The target is a DUF1330 domain-containing protein from Micrococcaceae: MSAYVVVALEVNEEEQFAEYVEKVADSFGLYSVDVLASSSELEMIEGVAPSERIVILRFESPERARSWYSSPEYQRALPLRHAAADTKFMVTVKGLALA

The starting binder is a nanobody, numbered sequentially along its chain: QVQLVESGGGLVQPGGSLRLSCVASGFTDGPSIRFDSGWFRQAPGKEREGLSRITLGDDGSTSYSDSVKGRFTISRDNAKNTVYLQMNSLKPEDTAVYYCARLVVDIRLIEFKQYWGQGTQVTVSS

Modelled complex:
């Protein structure tokens, strides 16, 4: 069943984060990934947002999402995110088995 | 508007070769826009798997999955907006629908969008 990777982060170094974004794009090339949301334009309805930016990715399965995270391509990009942004959380959510 | 069209699929014997093409149209470029193209396949009852990708920018870097490394080669002709997959030493387990994909990234807005072609069938059978 599908899996969703949800990332909440605050970007501190915009130029370095753009470099991360390029490398993340490289890492998606071998994975069937849908980017469902990537926005800092959060509309607060209730509570306190964990960060300024939320990213939502969809993978075909939890196994594919974990494989992507562990891939050499993504792992090369990871230090750039850690240097350029404060990651509040990055989690995998199992998708519902609908139709 | 945007479109990816695959061609070059068909029936081939084990050990044979095929060359797939993917012609892209309707994509808008810009200073903050980056493009990556890739090839995926899906066999019946299996998840879609990535095979190879190539950046369309200056460096043209490539990568390959372990299942095809050494047998498949991705290449591009930016003037024709075309990406190719040369498939050699084909095996029955390579039988699948092959998809061209293009990832469009806006590095300023931090936005990604993956586009898919309709797919082309490759059948490796004696």
């Amino acid at each position: 069943m599908s899996a969703y990777v949800v990332v909440a982060l605050e970007v501190n170094e915009e130029e370095q984060f753009a470099e991360y974004v390029e490398k993340v794009a490289d890492s998606f090339g071998l994975y069937s990934v849908d980017v469902l949301a990537s926005s800092s334009e959060l509309e607060m309805i209730e509570g306190v947002a964990p960060s300024e930016r939320i990213v939502i990715l969809r993978f075909e399965s939890p196994e594919r999402a974990r494989s992507w995270y562990s891939s050499p391509e993504y792992q090369r990009a990871l230090p750039l995110r850690h240097a350029a942004a404060d990651t509040k959380f990055m989690v995998t959510v199992k998708g519902l088995a609908l139709a | 508007q945007v479109q990816l069209v695959e061609s070059g699929g068909g029936l081939v014997q084990p050990g044979g070769s095929l060359r797939l093409s993917c012609v892209a149209s309707g994509f808008t470029d810009g200073p903050s826009i980056r493009f990556d193209s890739g090839w995926f396949r899906q066999a019946p009852g299996k998840e879609r798997e990535g095979l190879s990708r190539i950046t369309l920018g200056d460096d043209g870097s490539t990568s390959y999955s372990d299942s095809v490394k050494g047998r498949f080669t991705i290449s591009r002709d930016n003037a024709k907006n075309t990406v190719y997959l040369q498939m050699n030493s084909l095996k029955p387990e390579d039988t699948a629908v092959y998809y061209c994909a293009r990832l469009v990234v806006d590095i300023r807005l931090i936005e990604f969008k993956q586009y898919w072609g309709q797919g082309t069938q490759v059948t490796v059978s004696s």

Nothing was measured in a laboratory; every structure and every effect on binding is a model's prediction.

In the first round the binder was modified through Arg34→Tyr, and its predicted affinity held steady. This CDR1 arginine had packed against the target's Glu22 and formed a salt bridge with it, whereas tyrosine only grazed Glu22 and nearby Asp26. The salt bridge therefore seemed dispensable in this setting. The starting design remained the running best.

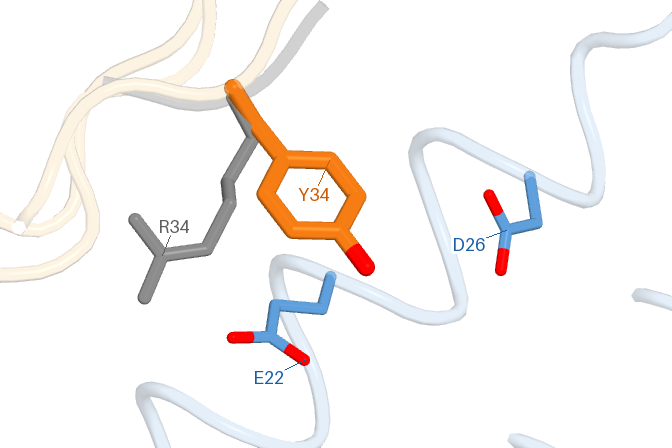
Arg34→Tyr, with the old side chain in gray, the new one in orange and the target's Glu22 and Asp26 in blue. Each close-up shows one of several predicted models, with close polar atoms joined by dashes; the text follows the consensus of the predictions, so the two can differ.

The predicted affinity conferred by Phe112→Pro trailed that of the running best by a wide margin. Phe112, in CDR3, had rested on a hydrophobic patch formed by the target's Val21, Val24, Ala25, Phe28 and Val35. The variant could not be placed reliably on the target and was dropped. Proline removes the large ring and constrains the backbone, and either effect could have done the damage.

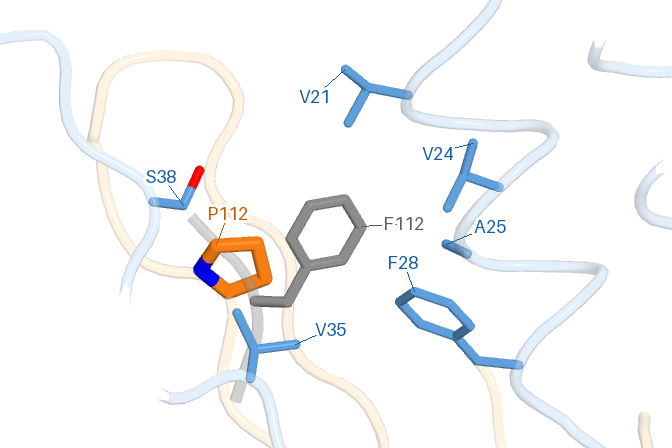
Phe112→Pro, laid onto the earlier design's pose, with target residues Val21, Val24, Ala25, Phe28 and Val35.

Once Val105→Tyr was introduced, the nanobody was predicted to bind neither more tightly nor more weakly. The CDR3 valine had touched the target's Ala25, and tyrosine reached Glu22 as well. The wider contact brought no evident benefit, so valine stayed.

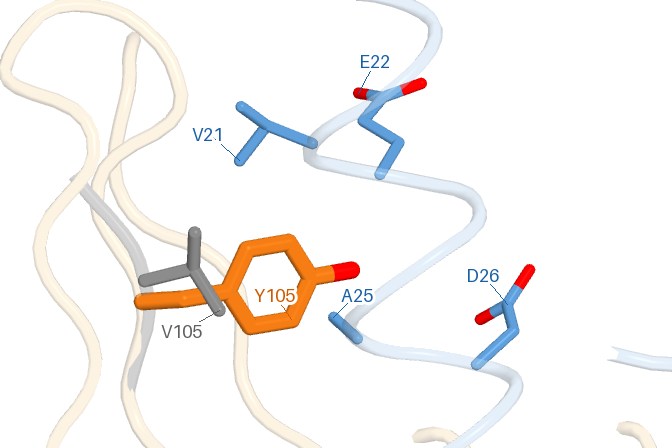
Val105→Tyr beside the target's Val21, Glu22, Ala25 and Asp26.

The consequence of Arg34→Gln/Arg53→Pro/Phe112→Tyr was weakened binding in the model. The mutations removed the binder's two arginines that had paired with the target's Glu22 and Asp26, put a proline in CDR2, and added a hydroxyl to the ring facing the hydrophobic patch. No dependable bound structure emerged, and the loss could not be assigned to any one change. None was kept.

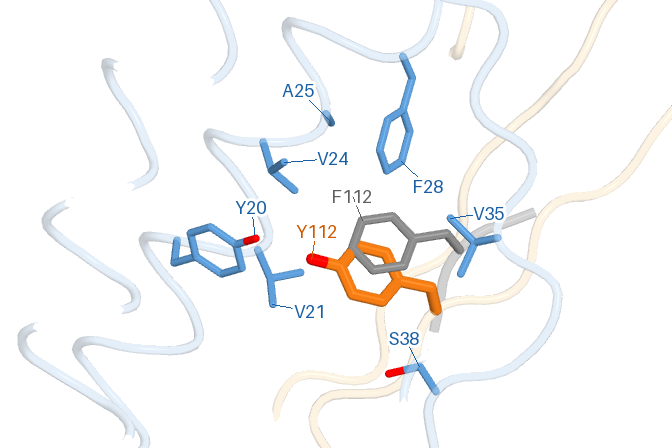
Phe112→Tyr among target residues including Val21, Val24, Ala25, Phe28 and Val35.

Consider Arg34→Phe, which tended to leave predicted binding alone. Phenylalanine still lay against the target's Glu22 but could not form a salt bridge. Like tyrosine, it suggested that an aromatic ring could stand in for the charge, though without any advantage, and arginine was retained.

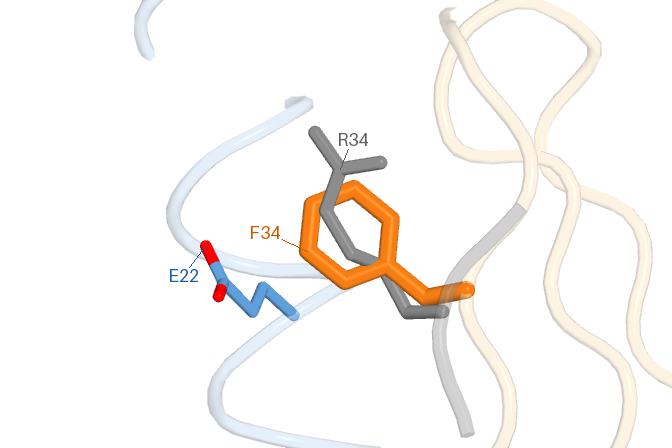
Arg34→Phe next to the target's Glu22.

The next round modified the binder through Ile110→Phe, and its predicted affinity rose sharply. This CDR3 isoleucine had contacted the target's Phe17, Val21 and Arg53, with a backbone hydrogen bond to Ser38. Phenylalanine kept all of these and extended to Val11, Glu14 and Ala18, while the binder's Trp116 gained a hydrogen bond to the target's Asp34. The larger ring probably filled a mostly nonpolar space that isoleucine had left partly empty. This variant became the running best.

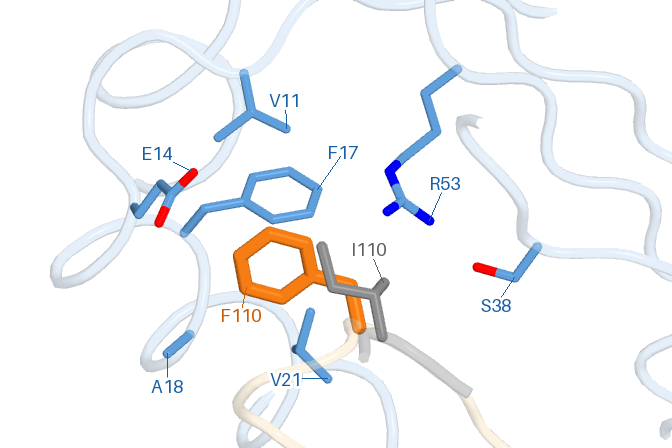
Ile110→Phe with the target's Val11, Glu14, Phe17, Ala18, Val21, Ser38 and Arg53.

The computed affinity conferred by Arg34→His fell short of the running best. Histidine still met the target's Glu22, but a hydrogen bond replaced the salt bridge. Since uncharged rings had been tolerated here earlier, lost charge alone was an unconvincing explanation. Among several shifts elsewhere, the binder's Phe110 lost contact with the target's Val11 and Glu14, which may have mattered more. The mutation was set aside.

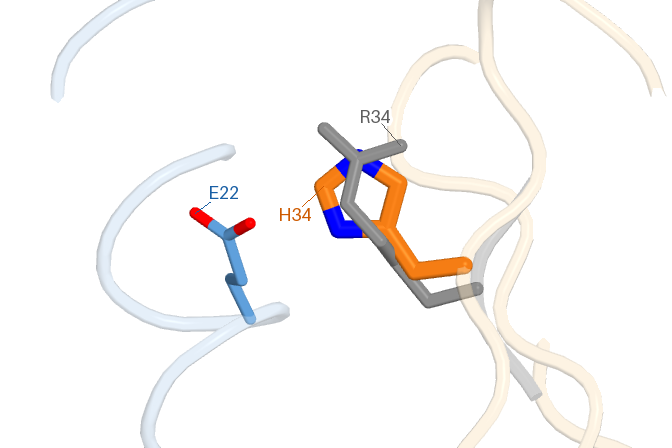
Arg34→His alongside the target's Glu22.

Once Asp36→Phe/Leu103→Asp/Ile107→Leu was introduced, modelled binding was neither tighter nor weaker. In CDR1, Asp36 had held a negative charge near the target's Asp26, and phenylalanine instead packed against Ala25 and Asp26. In CDR3, Leu107 settled against the target's Val21 and Glu22, which isoleucine had only brushed, but Asp103 gave up leucine's hold on Ala25 and Phe28. Gains and losses may have cancelled, and the running best was unchanged.

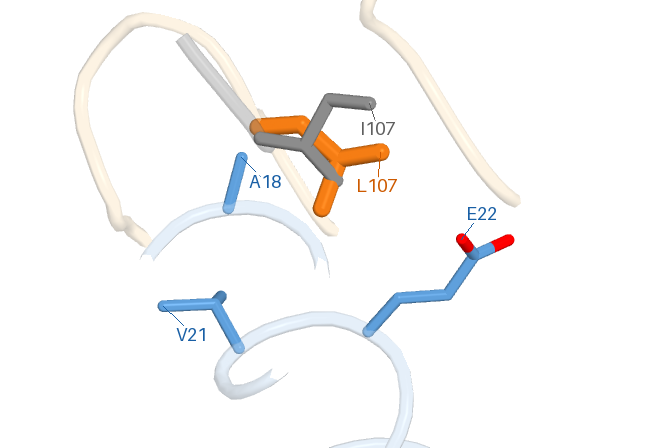
Ile107→Leu near the target's Ala18, Val21 and Glu22.

The predicted consequence of Phe35→Tyr was preserved binding. Neither residue at this CDR1 position made lasting contact with the target, so the added hydroxyl presumably had little to influence at the interface. It was not carried forward.

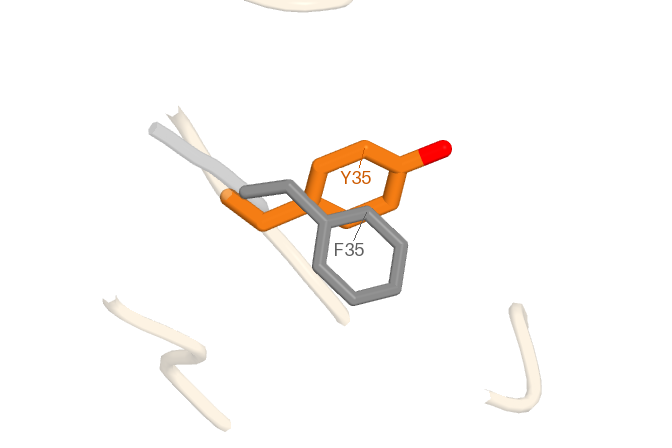
Phe35→Tyr, with no target residue close enough to be drawn.

Consider next Leu103→Asn/Leu109→Ile/Phe112→Leu, which tended to worsen predicted binding. Within CDR3, Leu112 kept the target's Ala25, Phe28 and Val35 but lost Val21 and Val24. Asn103 only skimmed the surface that leucine had covered, and position 109 stayed at the fringe of the target's Arg53. Thinner coverage of the hydrophobic patch was a plausible cause, although framework contacts with the target's Glu60 and Ser61 were lost too and no mutation was isolated. The set was discarded.

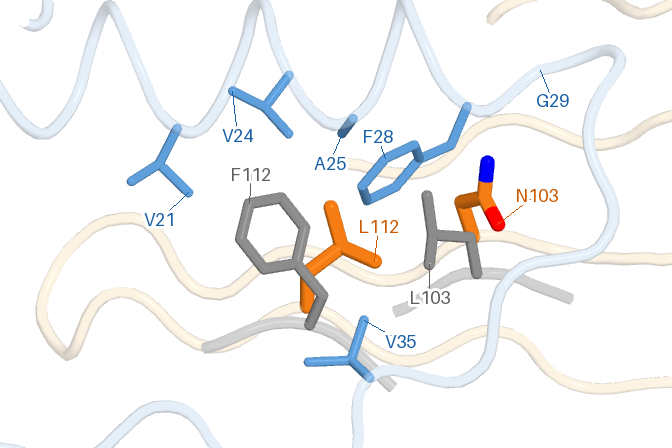
Phe112→Leu and Leu103→Asn with the target's Val21, Val24, Ala25, Phe28, Gly29 and Val35.

The binder was then modified through Arg53→Leu/Leu109→Ser/Phe110→Ile, and its expected affinity fell steeply. The binder's Leu53 kept the target's Gly29 but lost Leu30, and Ser109 was as peripheral as leucine had been. Ile110 surrendered the contacts with the target's Val11, Glu14 and Ala18. Because this reversed a mutation that had helped greatly on its own, it probably explained much of the fall, though the other two may have contributed. The running best stood.

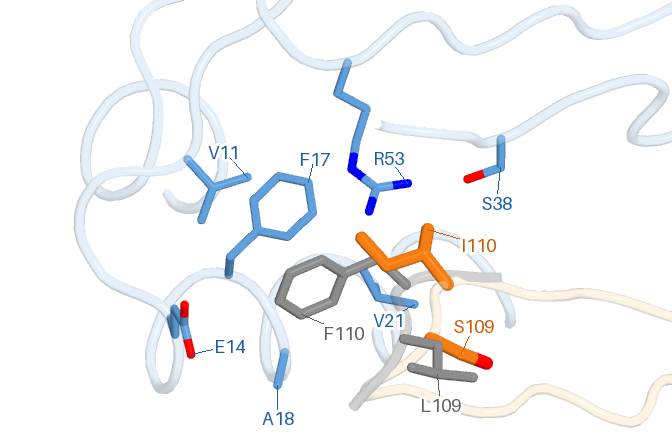
Phe110→Ile and Leu109→Ser with target residues including Val11, Glu14, Phe17, Ala18 and Arg53.

The predicted affinity conferred by Phe112→Ile exceeded that of the running best. Isoleucine touched the same target residues as phenylalanine, including Val21 and Val24, which leucine had missed. Elsewhere, the binder's Arg53 gained a hydrogen bond to the backbone of the target's Gly29, while its Val105 lost contact with Ala25. These contacts did not clearly explain the gain, though the compact, β-branched side chain may have fitted the patch more comfortably. Ile112 joined Phe110 in the running best.

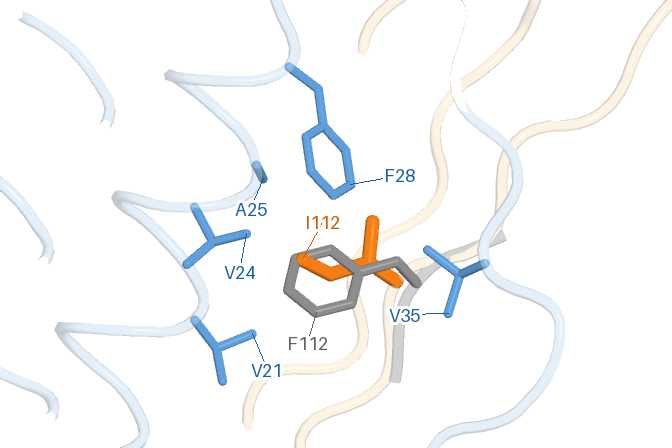
Phe112→Ile against the target's Val21, Val24, Ala25, Phe28 and Val35.

Once Asp36→Phe was introduced alone, the nanobody became a weaker binder in the model. As before, the ring replaced a like-charge approach to the target's Asp26 with packing against Ala25 and Asp26. However, the binder's Glu47, Gly50 and Arg53 lost hydrogen bonds to the target's Ser61, Leu30 and Gly29, respectively. Other polar contacts formed, so the cause was uncertain, but relieving an apparent repulsion was evidently not enough. The variant was dropped.

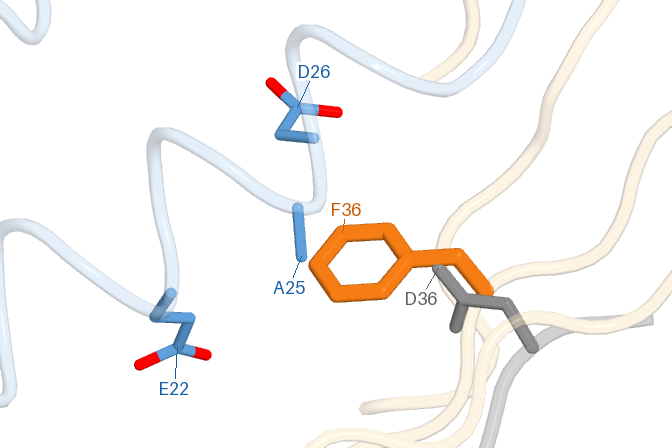
Asp36→Phe beside the target's Glu22, Ala25 and Asp26.

The computed consequence of Leu109→Tyr was essentially unchanged binding. In the running best, this CDR3 residue made a hydrogen bond to the target's Arg53 through its own backbone, and tyrosine did the same. A backbone contact can be indifferent to the side chain, as seemed to be the case here. Leucine stayed.

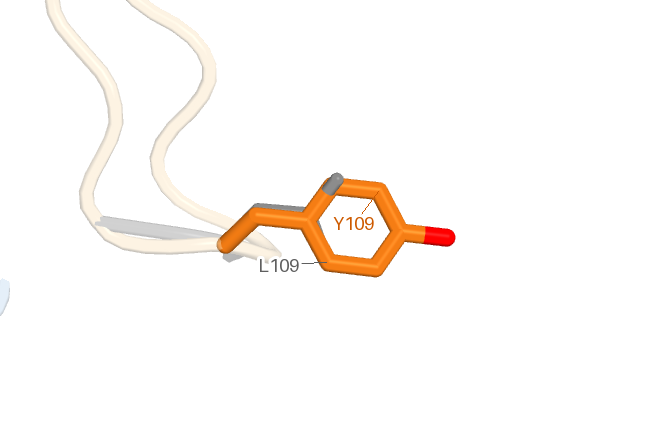
Leu109→Tyr, with no target residue near enough to be shown.

Consider Asp36→Phe/Leu103→Asn/Gln114→Leu, which tended to improve predicted binding. Phe36 now reached the target's Glu22 as well as Ala25 and Asp26, while Asn103 loosened leucine's contact with Ala25 and Phe28. In CDR3, Leu114 lay against the target's Ser32, where glutamine had only grazed the neighbouring residues. The binder's Arg53 also formed a salt bridge with the target's Asp26.

Phe36 had been unfavorable alone, so its partners evidently mattered. Leu114 may have added useful packing, or Asn103 may have accommodated the ring, but this round could not separate those possibilities. All three mutations entered the running best.

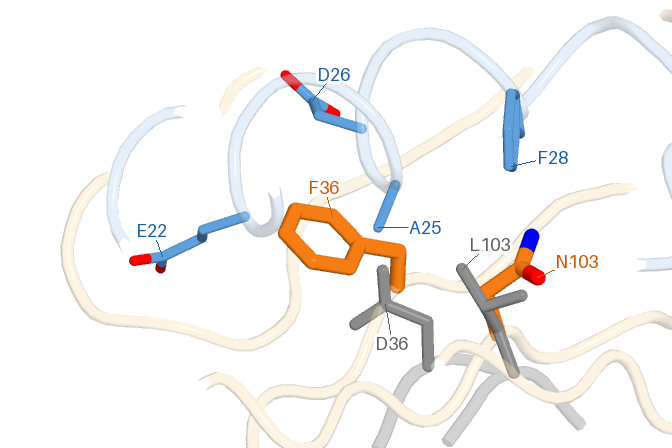
Asp36→Phe and Leu103→Asn with the target's Glu22, Ala25, Asp26 and Phe28.

Another round modified the binder through Asn103→Leu/Phe110→Leu/Leu114→Gln, and its predicted affinity fell. Leu103 regained the target's Ala25 and Phe28, and Gln114 exchanged packing against Ser32 for a hydrogen bond to the Val33 backbone. Leu110 contacted the target's Phe17, Ala18 and Arg53 but lost Glu14, Val21 and the bond to Ser38. This was consistent with a preference for phenylalanine at 110, although the two reversions also left the binder's Phe36 without its partners. The variant was not kept.

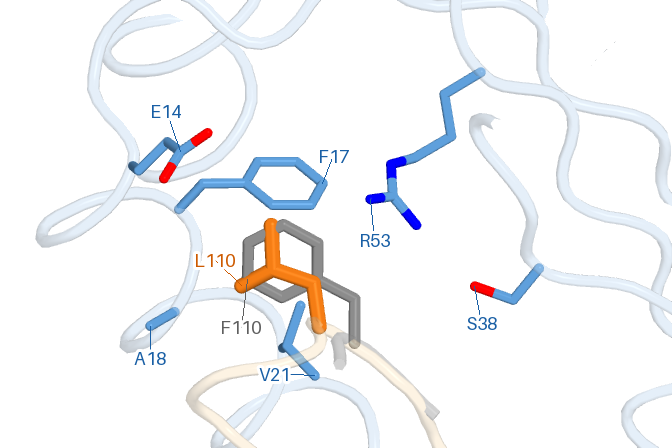
Phe110→Leu with the target's Glu14, Phe17, Ala18, Val21, Ser38 and Arg53.

The modelled affinity conferred by Ile107→Leu roughly equalled that of the running best. Leucine kept this CDR3 position's contact with the target's Glu22 and added Ala18. The two similar side chains appeared interchangeable, and isoleucine was retained.

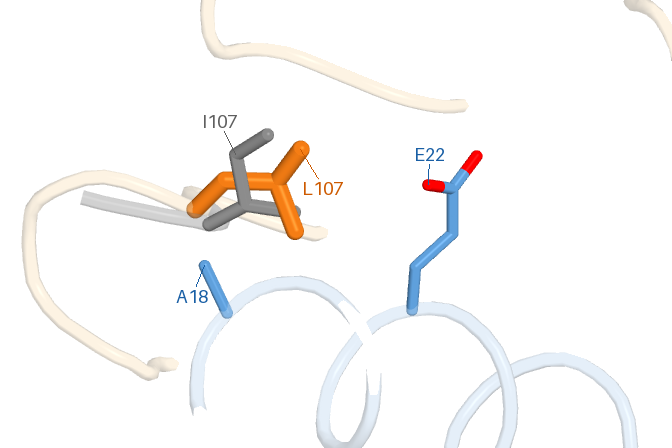
Ile107→Leu beside the target's Ala18 and Glu22.

The best design overall carried Asp36→Phe/Leu103→Asn/Ile110→Phe/Phe112→Ile/Gln114→Leu and was predicted to bind far better than the start: QVQLVESGGGLVQPGGSLRLSCVASGFTDGPSIRFFSGWFRQAPGKEREGLSRITLGDDGSTSYSDSVKGRFTISRDNAKNTVYLQMNSLKPEDTAVYYCARNVVDIRLFEIKLYWGQGTQVTVSS

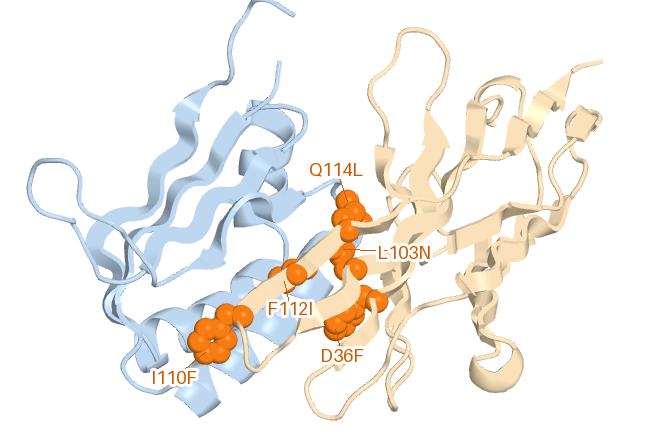
The whole final complex, with the target in pale blue, the binder in pale orange and the side chains that differ from the start as orange spheres.

Against this target, the predictions favored two hydrophobic anchors in CDR3. Position 110 did best with phenylalanine, spanning the target's Glu14, Phe17, Ala18 and Val21, and position 112 with isoleucine, resting on Val21, Ala25, Phe28 and Val35. Phenylalanine at binder position 36 was favored only in company with Asn103 and Leu114. Around this core, the binder's Arg34 and Arg53 paired with the target's acidic Glu22 and Asp26, although phenylalanine or tyrosine served as well at 34 in the starting design. The framework's Phe40 and Trp116 covered the target's loop around Ser32.

The predictions argued against proline at binder position 112, smaller aliphatic residues at 110, histidine at 34, and Phe36 on its own. Replacing the binder's Arg53, or placing leucine or tyrosine at 112, was suspect but only ever tried in combination. Single substitutions at binder positions 35, 105, 107 and 109 made little difference, even when they added contacts.